Client: The target is ribosomal silencing factor RsfS from unclassified Acidobacteriota. Its site spans strands, neighbouring loops and a helical patch.

Target sequence: MRLPVPLDVAVRAALGRKAEDVVVLDLRKAADFADYFVLISGGNQRQLVAIADAVLDALRAEGRRPGHLAGYPRQEWILLDYGGFVVHVFTPRTRAFYDLERLWGGATRVEVAG

Starting antibody Fv: VH: QVQLQESGPGLVKPSETLSLTCTVSGFSVGKNLLHWVRQAPGKGLEWLGVIYGKGLTSYNTPFTSRLTISVDTSKNQFSLKLSSVTAADTAVYYCARTKRSGFAHWGQGTLVTVSS VL: EIVLTQSPDFQSVTPKEKVTITCRASQSDEDYLHWYQQKPDQSPKLLIKHATTLVSGIPSRFSGSGSGTDFTLTINSLEAEDAATYYCQQNDPSHLTFGQGTKLEIK

Backbone model:
């Protein structure tokens, strides 16, 4: 399955900043909060900000900005809420601790084409 | 059916901590963006902050030093603590849930009066 | 910080009239401009999301319009039950802001 265009834009922007372990969760059958999560790892807090900024800039060029932003710029988990999809950027340790993939275990993992 | 209900003391003394709990049903606190909003008597709405998951928070700037929002997933509740209160903190306090960026669900509100 | 300024602060209106309330933002994105109705002693109720989208269950006499920094809530053919205070609200991603409110009273 191909990603919706805004998700593809966000994933490519994150990869351009050397993001790791990019996972897309399809929540359309599991929740009414959002249709998709994009889960992204960065090596440290500074890289999380760089990844988040790249995503923000790329989606702004597509005419989109988030409705909610949390953890920016100082935390080791940054959340960008675009309504229909939510981008999560974490350090690997923080990502493992919160384990959103297990929390949302009813979601379908969408393969990210490189 | 989605419901939110605020609870806590209606009277708090100056300099003490205001503590409120929002009990929710129809959704999980750990899987939603959840907010506190207040309204001083005769005044408009003021956003206080938001929490996601187990502790990802963002607070309105005037409150960053005094406000703590937390969740208790086992009870399906989230809470507000506002320290060092004054008469200016007298207000109706609402908990609310975001759905697609709008505040689609609100509690009924609870009046907290700060008075000696 | 985005400042939302509503106009007017207060309006005395007659049933069946068209009523227009404006919200001016110092910096705005219509995707995250929302309108709420609040009746006395009640919690706010979402009317319009994303500047123009009518929420399910809200009467069709309500509509939202606008772009850039200027937004309008319109009540076409006002009813007595519409007497309330109306708020616009915007998400600045890390900070949410409400307008000061517009109170409508029925003559």
């Amino acid at each position: 399955m191909r990603l919706p265009v805004p998700l593809d834009v966000a994933v490519r922007a994150a990869l351009g900043r050397k993001a790791e372990d990019v996972v897309v969760l399809d929540l359309r059958k599991a929740a009414d909060f959002a249709d998709y999560f994009v889960l992204i790892s960065g090596g440290n807090q500074r890289q999380l900000v760089a990844i988040a900024d790249a995503v923000l800039d790329a989606l702004r060029a597509e005419g989109r900005r988030p409705g909610h932003l949390a953890g920016y710029p100082r935390q080791e988990w940054i959340l960008l809420d675009y309504g229909g999809f939510v981008v999560h950027v974490f350090t690997p340790r923080t990502r493992a601790f919160y384990d959103l993939e297990r929390l949302w275990g009813g979601a379908t993992r969408v393969e990210v084409a490189g | 059916q989605v419901q939110l209900q605020e609870s806590g003391p209606g009277l708090v003394k100056p300099s003490e901590t205001l503590s409120l709990t929002c009990t929710v049903s129809g959704f999980s606190v750990g899987k939603n963006l959840l907010h506190w909003v207040r309204q001083a008597p005769g005044k408009g709405l003021e956003w206080l902050g938001v929490i996601y998951g187990k502790g990802l928070t963002s607070y309105n700037t005037p409150f960053t030093s005094r406000l703590t929002i937390s969740v208790d997933t086992s009870k399906n509740q989230f809470s507000l603590k506002l320290s060092s209160v004054t008469a200016a903190d007298t207000a109706v306090y609402y908990c609310a849930r975001t759905k697609r960026s709008g505040f689609a669900h609100w509690g009924q509100g609870t009046l907290v009066t700060v008075s000696s | 910080e985005i400042v939302l300024t509503q106009s007017p602060d207060f309006q005395s209106v007659t049933p069946k009239e068209k009523v227009t309330i404006t919200c001016r933002a110092s910096q705005s994105d219509e995707d995250y401009l929302h309108w709420y109705q609040q009746k006395p002693d009640q919690s706010p109720k979402l009317l319009i999301k994303h500047a123009t989208t009518l929420v399910s269950g809200i009467p069709s006499r309500f509509s939202g319009s606008g772009s850039g920094t200027d937004f309008t809530l319109t009540i076409n053919s006002l009813e007595a039950e519409d007497a309330a205070t109306y708020y616009c609200q915007q998400n600045d991603p890390s900070h949410l802001t409400f307008g000061q409110g517009t109170k409508l009273e029925i003559k």

Consultant: All structures and binding effects here are computed rather than measured, and may be mistaken. Numbering runs sequentially along each chain. Binder residues are marked heavy or light; unmarked residues are the target's.

Client: Light Tyr32 lies against Arg65, Pro66 and Gly67, hydrogen-bonding to that stretch of backbone. How would you categorise light Tyr32Leu?

Consultant: Affinity-reducing, by prediction. Leucine touches only Arg65, and light Asp29 loses its salt bridge there. The ring and hydroxyl probably anchor this segment.

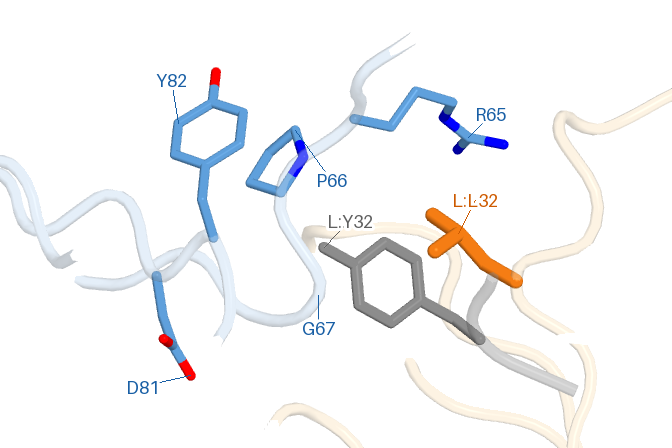
Light Tyr32Leu, old side chain gray and new orange, with target Arg65, Pro66 and Gly67 in blue. Only one of the repeated predictions is pictured each time, with dashes for its possible hydrogen bonds; a bond that most other predictions lack is treated as absent in the text.

Client: Heavy Tyr52 contacts Phe33, Trp77, Leu79 and His88. Suppose heavy Tyr52Trp is introduced. What happens to binding?

Consultant: Little change is predicted, so tyrosine stays. Tryptophan keeps those partners and adds Leu100; either ring apparently suits this largely hydrophobic patch.

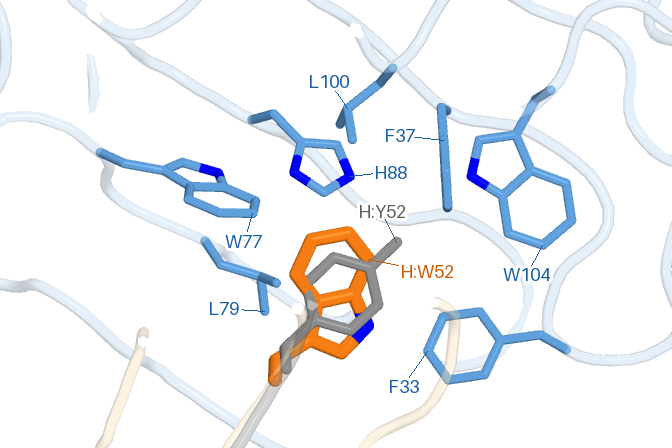
Heavy Tyr52Trp among target Phe33, Trp77, Leu79, His88 and Leu100.

Client: Suppose someone swaps in heavy Tyr52Ser at that same patch. Is that an upgrade?

Consultant: No, a large predicted downgrade. This variant has no reliably modelled placement, but serine is presumably too small to cover the patch.

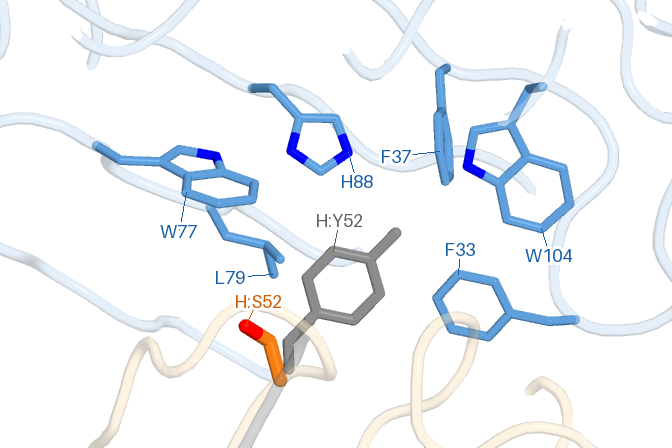
Heavy Tyr52Ser with target Phe33, Trp77, Leu79 and His88.

Client: Light Asp29 rests against Arg65 in a salt bridge. Does light Asp29Glu give better affinity than the running best?

Consultant: No, about equal predicted affinity, so aspartate stays. Glutamate loses the packing but keeps the bridge, which seems to tolerate either length.

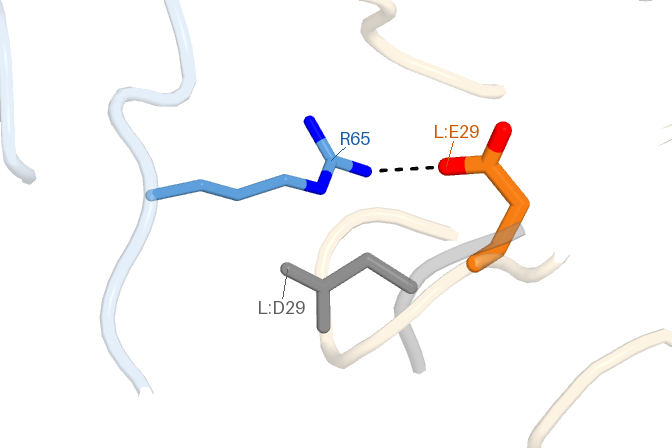
Light Asp29Glu beside target Arg65.

Client: Heavy Arg100 pairs with Asp35, as light Asp29 does with Arg65. Categorise heavy Arg100Gln/light Asp29Trp.

Consultant: Strongly affinity-reducing, as modelled. Glutamine only grazes the target, while tryptophan leans on Arg65 and bonds to the Pro66 backbone. Losing both salt bridges is a plausible cause, though the substitutions' shares cannot be separated.

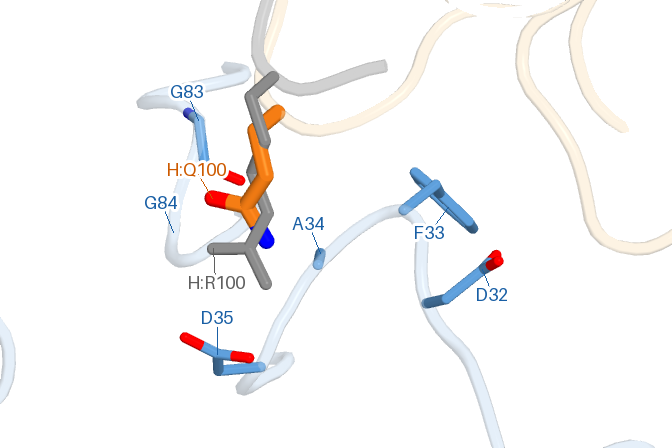
Heavy Arg100Gln with target Phe33, Asp35, Gly83 and Gly84.

Client: Light Ser94 just brushes Leu69. If light Ser94Met goes in, what happens?

Consultant: Hardly any change is expected, and serine stays. Methionine reaches Leu69 and Tyr72, but these contacts may be too peripheral to matter.

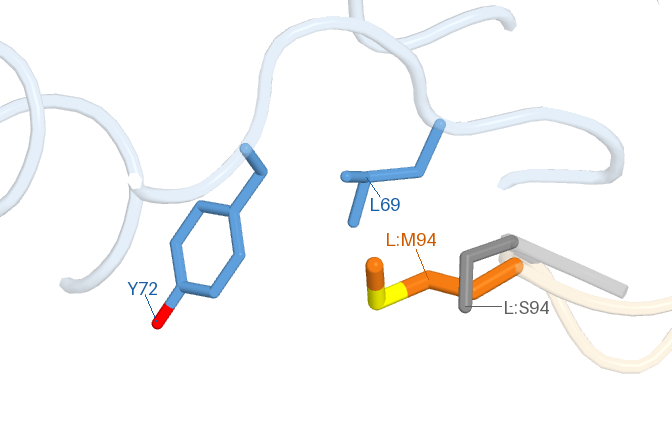
Light Ser94Met beside target Leu69 and Tyr72.

Client: Heavy Thr98 sits against His68. Would swapping in heavy Thr98Arg be an upgrade?

Consultant: Yes, a predicted upgrade, and it becomes the running best. Arginine forms a salt bridge with Asp81 and a hydrogen bond to the Phe33 backbone. Heavy Arg100 also engages Asp32 and Phe33, although heavy Lys99 loses its Asp32 bridge. The long, positive side chain probably ties CDR-H3 to partners threonine cannot reach.

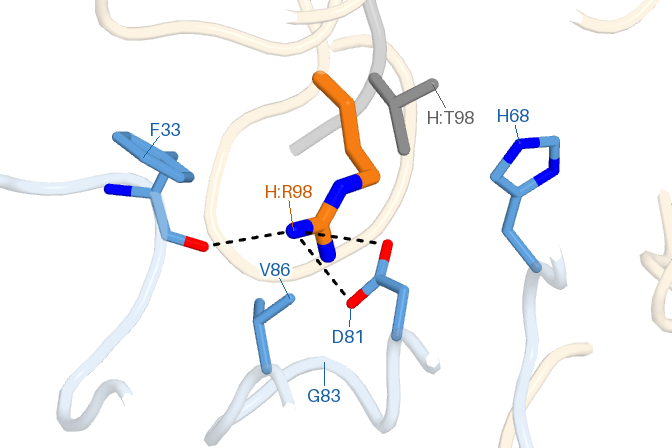
Heavy Thr98Arg with target Phe33, His68 and Asp81.

Client: Heavy Lys31 lies along Leu103 and Trp104, bonding to the Leu103 backbone; heavy Arg98 holds Asp81 and Phe33. Does heavy Lys31Met/Arg98Ser beat the running best?

Consultant: No, poorer predicted affinity. Methionine keeps the packing without the hydrogen bond, and serine merely skims His68. Losing arginine's bonds likely contributes, but neither substitution is isolated.

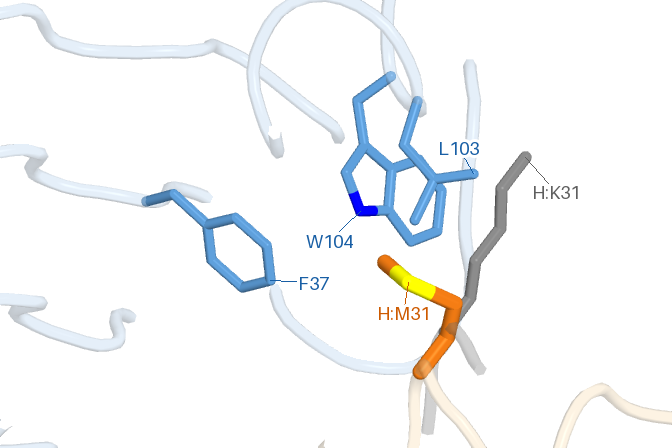
Heavy Lys31Met beside target Leu103 and Trp104.

Client: Heavy Leu56 covers Ala70, Trp77 and Leu79. Categorise heavy Leu56Ile/Arg98Gln, which also replaces that arginine.

Consultant: Predicted to be affinity-reducing. Isoleucine adds Gly71 and Ile78, while glutamine hydrogen-bonds to Asp81 but misses Phe33. The lost charge and backbone bond may be responsible, though isoleucine's own effect is unknown.

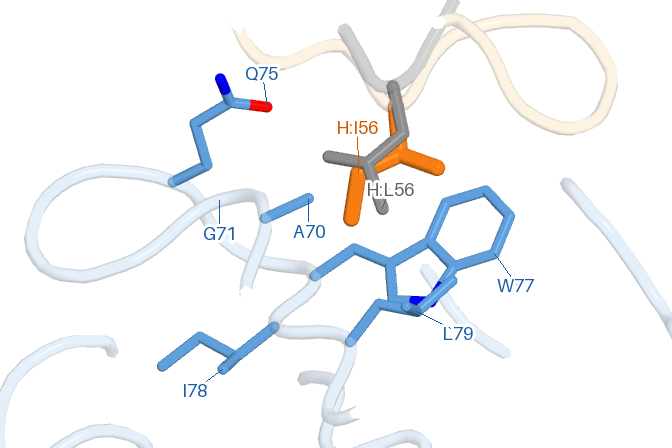
Heavy Leu56Ile with target Ala70, Gly71, Trp77, Ile78 and Leu79.

Client: Suppose heavy Arg98Lys alone is introduced, where arginine holds Asp81 and Phe33. What happens to binding?

Consultant: It is expected to weaken. Lysine keeps the Asp81 bridge but not the Phe33 backbone bond. Charge alone seems insufficient; arginine's branched tip can serve both partners.

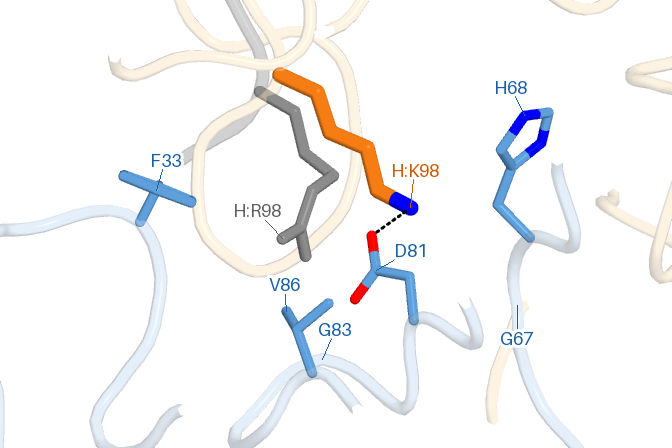
Heavy Arg98Lys with target Phe33 and Asp81.

Client: Heavy Arg100 lies along the loop from Ala31 to Asp35, bonding to its backbone and bridging to Asp35. Would heavy Arg100Ile be an upgrade?

Consultant: No, more of a wash in the predictions, so arginine stays. Isoleucine loses the bridge but still contacts Phe33 and Ala34 and keeps a backbone-to-backbone bond with Asp32. With heavy Arg98 present, that may suffice.

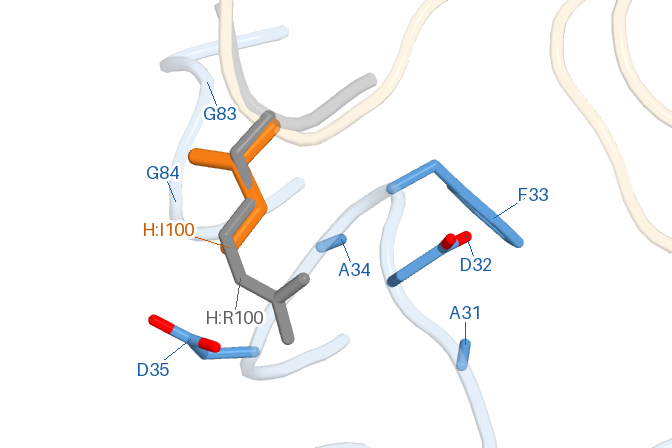
Heavy Arg100Ile with target Asp32, Phe33, Ala34 and Asp35.

Client: Light His95 has no lasting target contact. Does light His95Ser give better affinity than the running best?

Consultant: Yes, better predicted affinity, and it is carried forward. Serine scarcely meets His68, so the contacts do not explain the gain. A smaller residue might let CDR-L3 settle more easily.

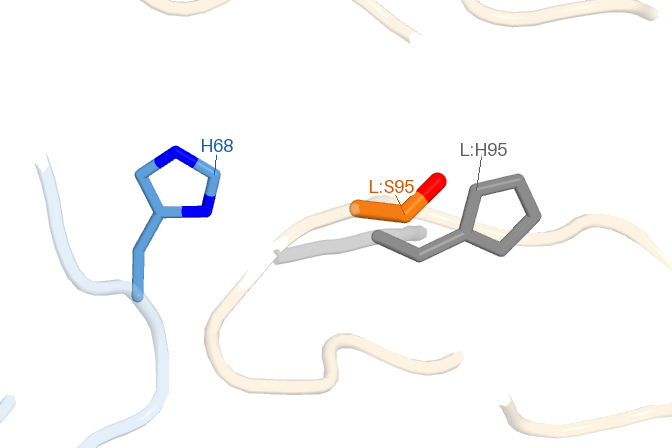
Light His95Ser near target His68.

Client: Heavy Tyr52 now contacts His68, Ala70 and Leu79 and hydrogen-bonds to Asp81; heavy Gly55 grazes Tyr98. Categorise heavy Tyr52Asn/Gly55Gln.

Consultant: Sharply affinity-reducing, by prediction. No dependable binding arrangement emerges. That fits a need for the aromatic ring, though replacing glycine could also strain CDR-H2.

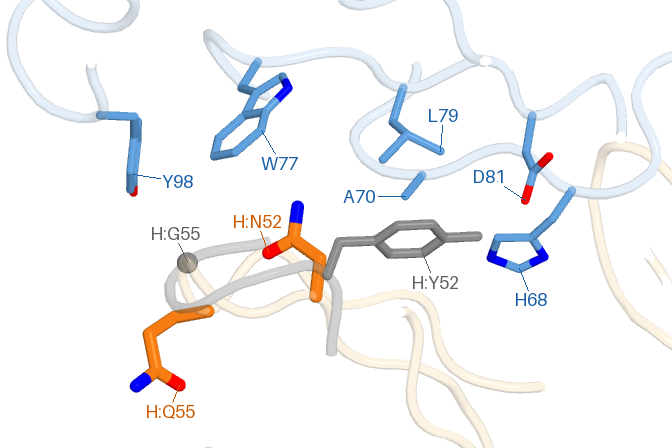
Heavy Tyr52Asn/Gly55Gln with target His68, Ala70, Leu79, Asp81 and Tyr98.

Client: Heavy Lys31 still contacts Leu103 and Trp104. Suppose heavy Lys31Asp is introduced. What happens?

Consultant: Binding is expected to weaken greatly. Aspartate retains only Trp104. It lacks lysine's reach and cannot donate a hydrogen bond to the Leu103 backbone; its negative charge probably also fits poorly beside this hydrophobic helical patch.

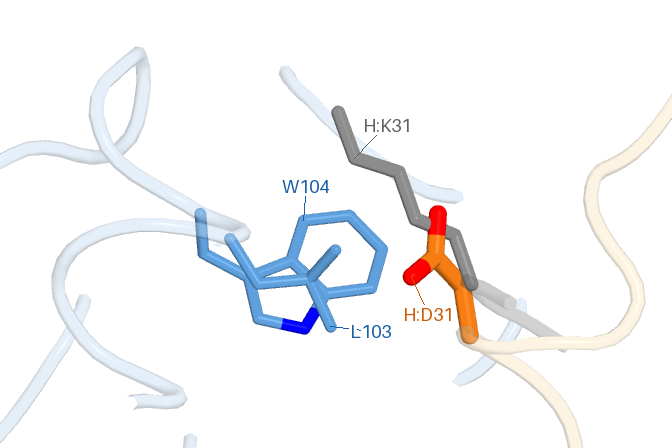
Heavy Lys31Asp beside target Leu103 and Trp104.

Client: Heavy Ser58 touches and hydrogen-bonds to His68, which light Ser95 brushes. Would heavy Ser58Phe/light Ser95Gly be an upgrade?

Consultant: No, a large computed downgrade. Phenylalanine contacts His68 and Ala70 without the hydrogen bond, glycine makes only glancing contact, and heavy Arg98 loses its Phe33 bond. Added bulk, a looser loop or both could be responsible.

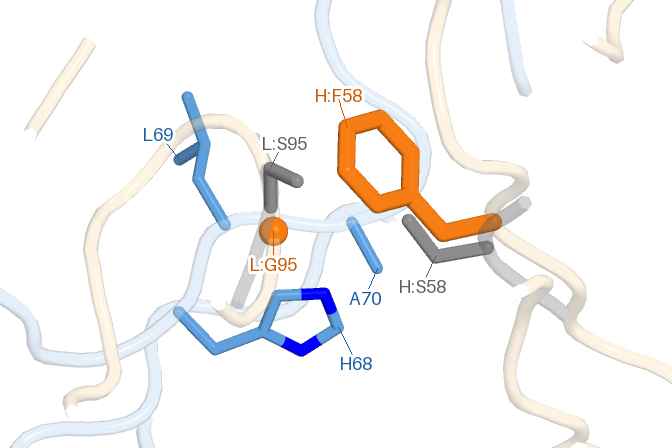
Heavy Ser58Phe/light Ser95Gly with target His68, Leu69 and Ala70.

Client: Heavy Leu33 rests on Phe33, and light Leu96 hardly reaches His68. Does heavy Leu33Ile/light Leu96Tyr give better affinity than the running best?

Consultant: Yes, better predicted affinity, and both are kept. Isoleucine retains Phe33, and tyrosine settles against His68. Light Tyr32 and light Asp92 gain bonds to the Tyr82 and Gly67 backbones respectively, while heavy Lys31 and heavy Arg100 each lose a backbone bond. The ring may fill space beside His68, but the credit belongs to the pair.

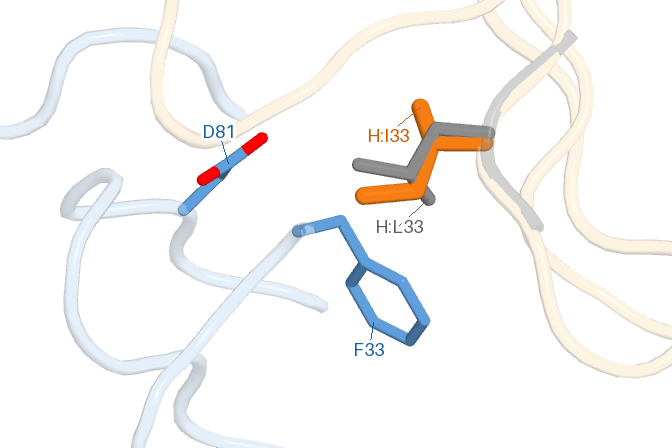
Heavy Leu33Ile with target Phe33 and Asp81.

Client: Which variant is best overall?

Consultant: The one combining heavy Leu33Ile/Thr98Arg with light His95Ser/Leu96Tyr. It is predicted to bind far better than the start, with a confidently modelled interface.

Its sequence: VH: QVQLQESGPGLVKPSETLSLTCTVSGFSVGKNILHWVRQAPGKGLEWLGVIYGKGLTSYNTPFTSRLTISVDTSKNQFSLKLSSVTAADTAVYYCARRKRSGFAHWGQGTLVTVSS VL: EIVLTQSPDFQSVTPKEKVTITCRASQSDEDYLHWYQQKPDQSPKLLIKHATTLVSGIPSRFSGSGSGTDFTLTINSLEAEDAATYYCQQNDPSSYTFGQGTKLEIK

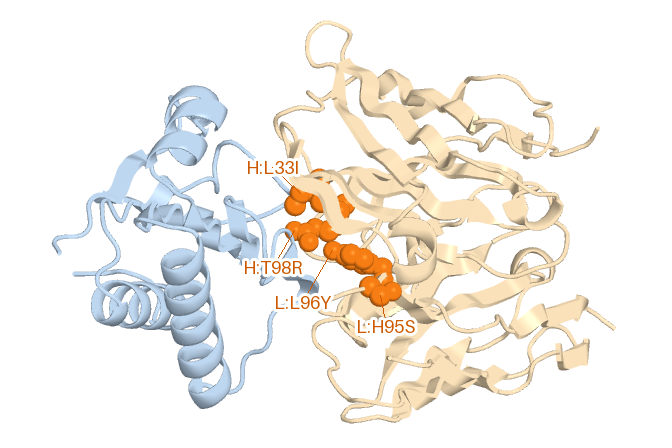
The whole final complex, target pale blue and binder pale orange, with side chains that differ from the start as orange spheres.

Client: What does this target want from a binder?

Consultant: The predictions favor arginine at heavy 98, reaching both Asp81 and the Phe33 backbone, and a large aromatic at heavy 52, over Leu79. They favor tyrosine at light 32 along the Arg65 to Gly67 backbone, and lysine over aspartate at heavy 31. Around His68, they prefer serine at light 95, and tyrosine at light 96 when paired with isoleucine at heavy 33. Either acid serves at light 29, and heavy 100 tolerates isoleucine.

They argue against small polar residues at heavy 52, leucine at light 32 and even lysine at heavy 98. Also disfavored are removing the Arg65 and Asp35 salt bridges together, and combining bulk at heavy 58 with glycine at light 95. Extra contacts alone do not ensure better predicted binding.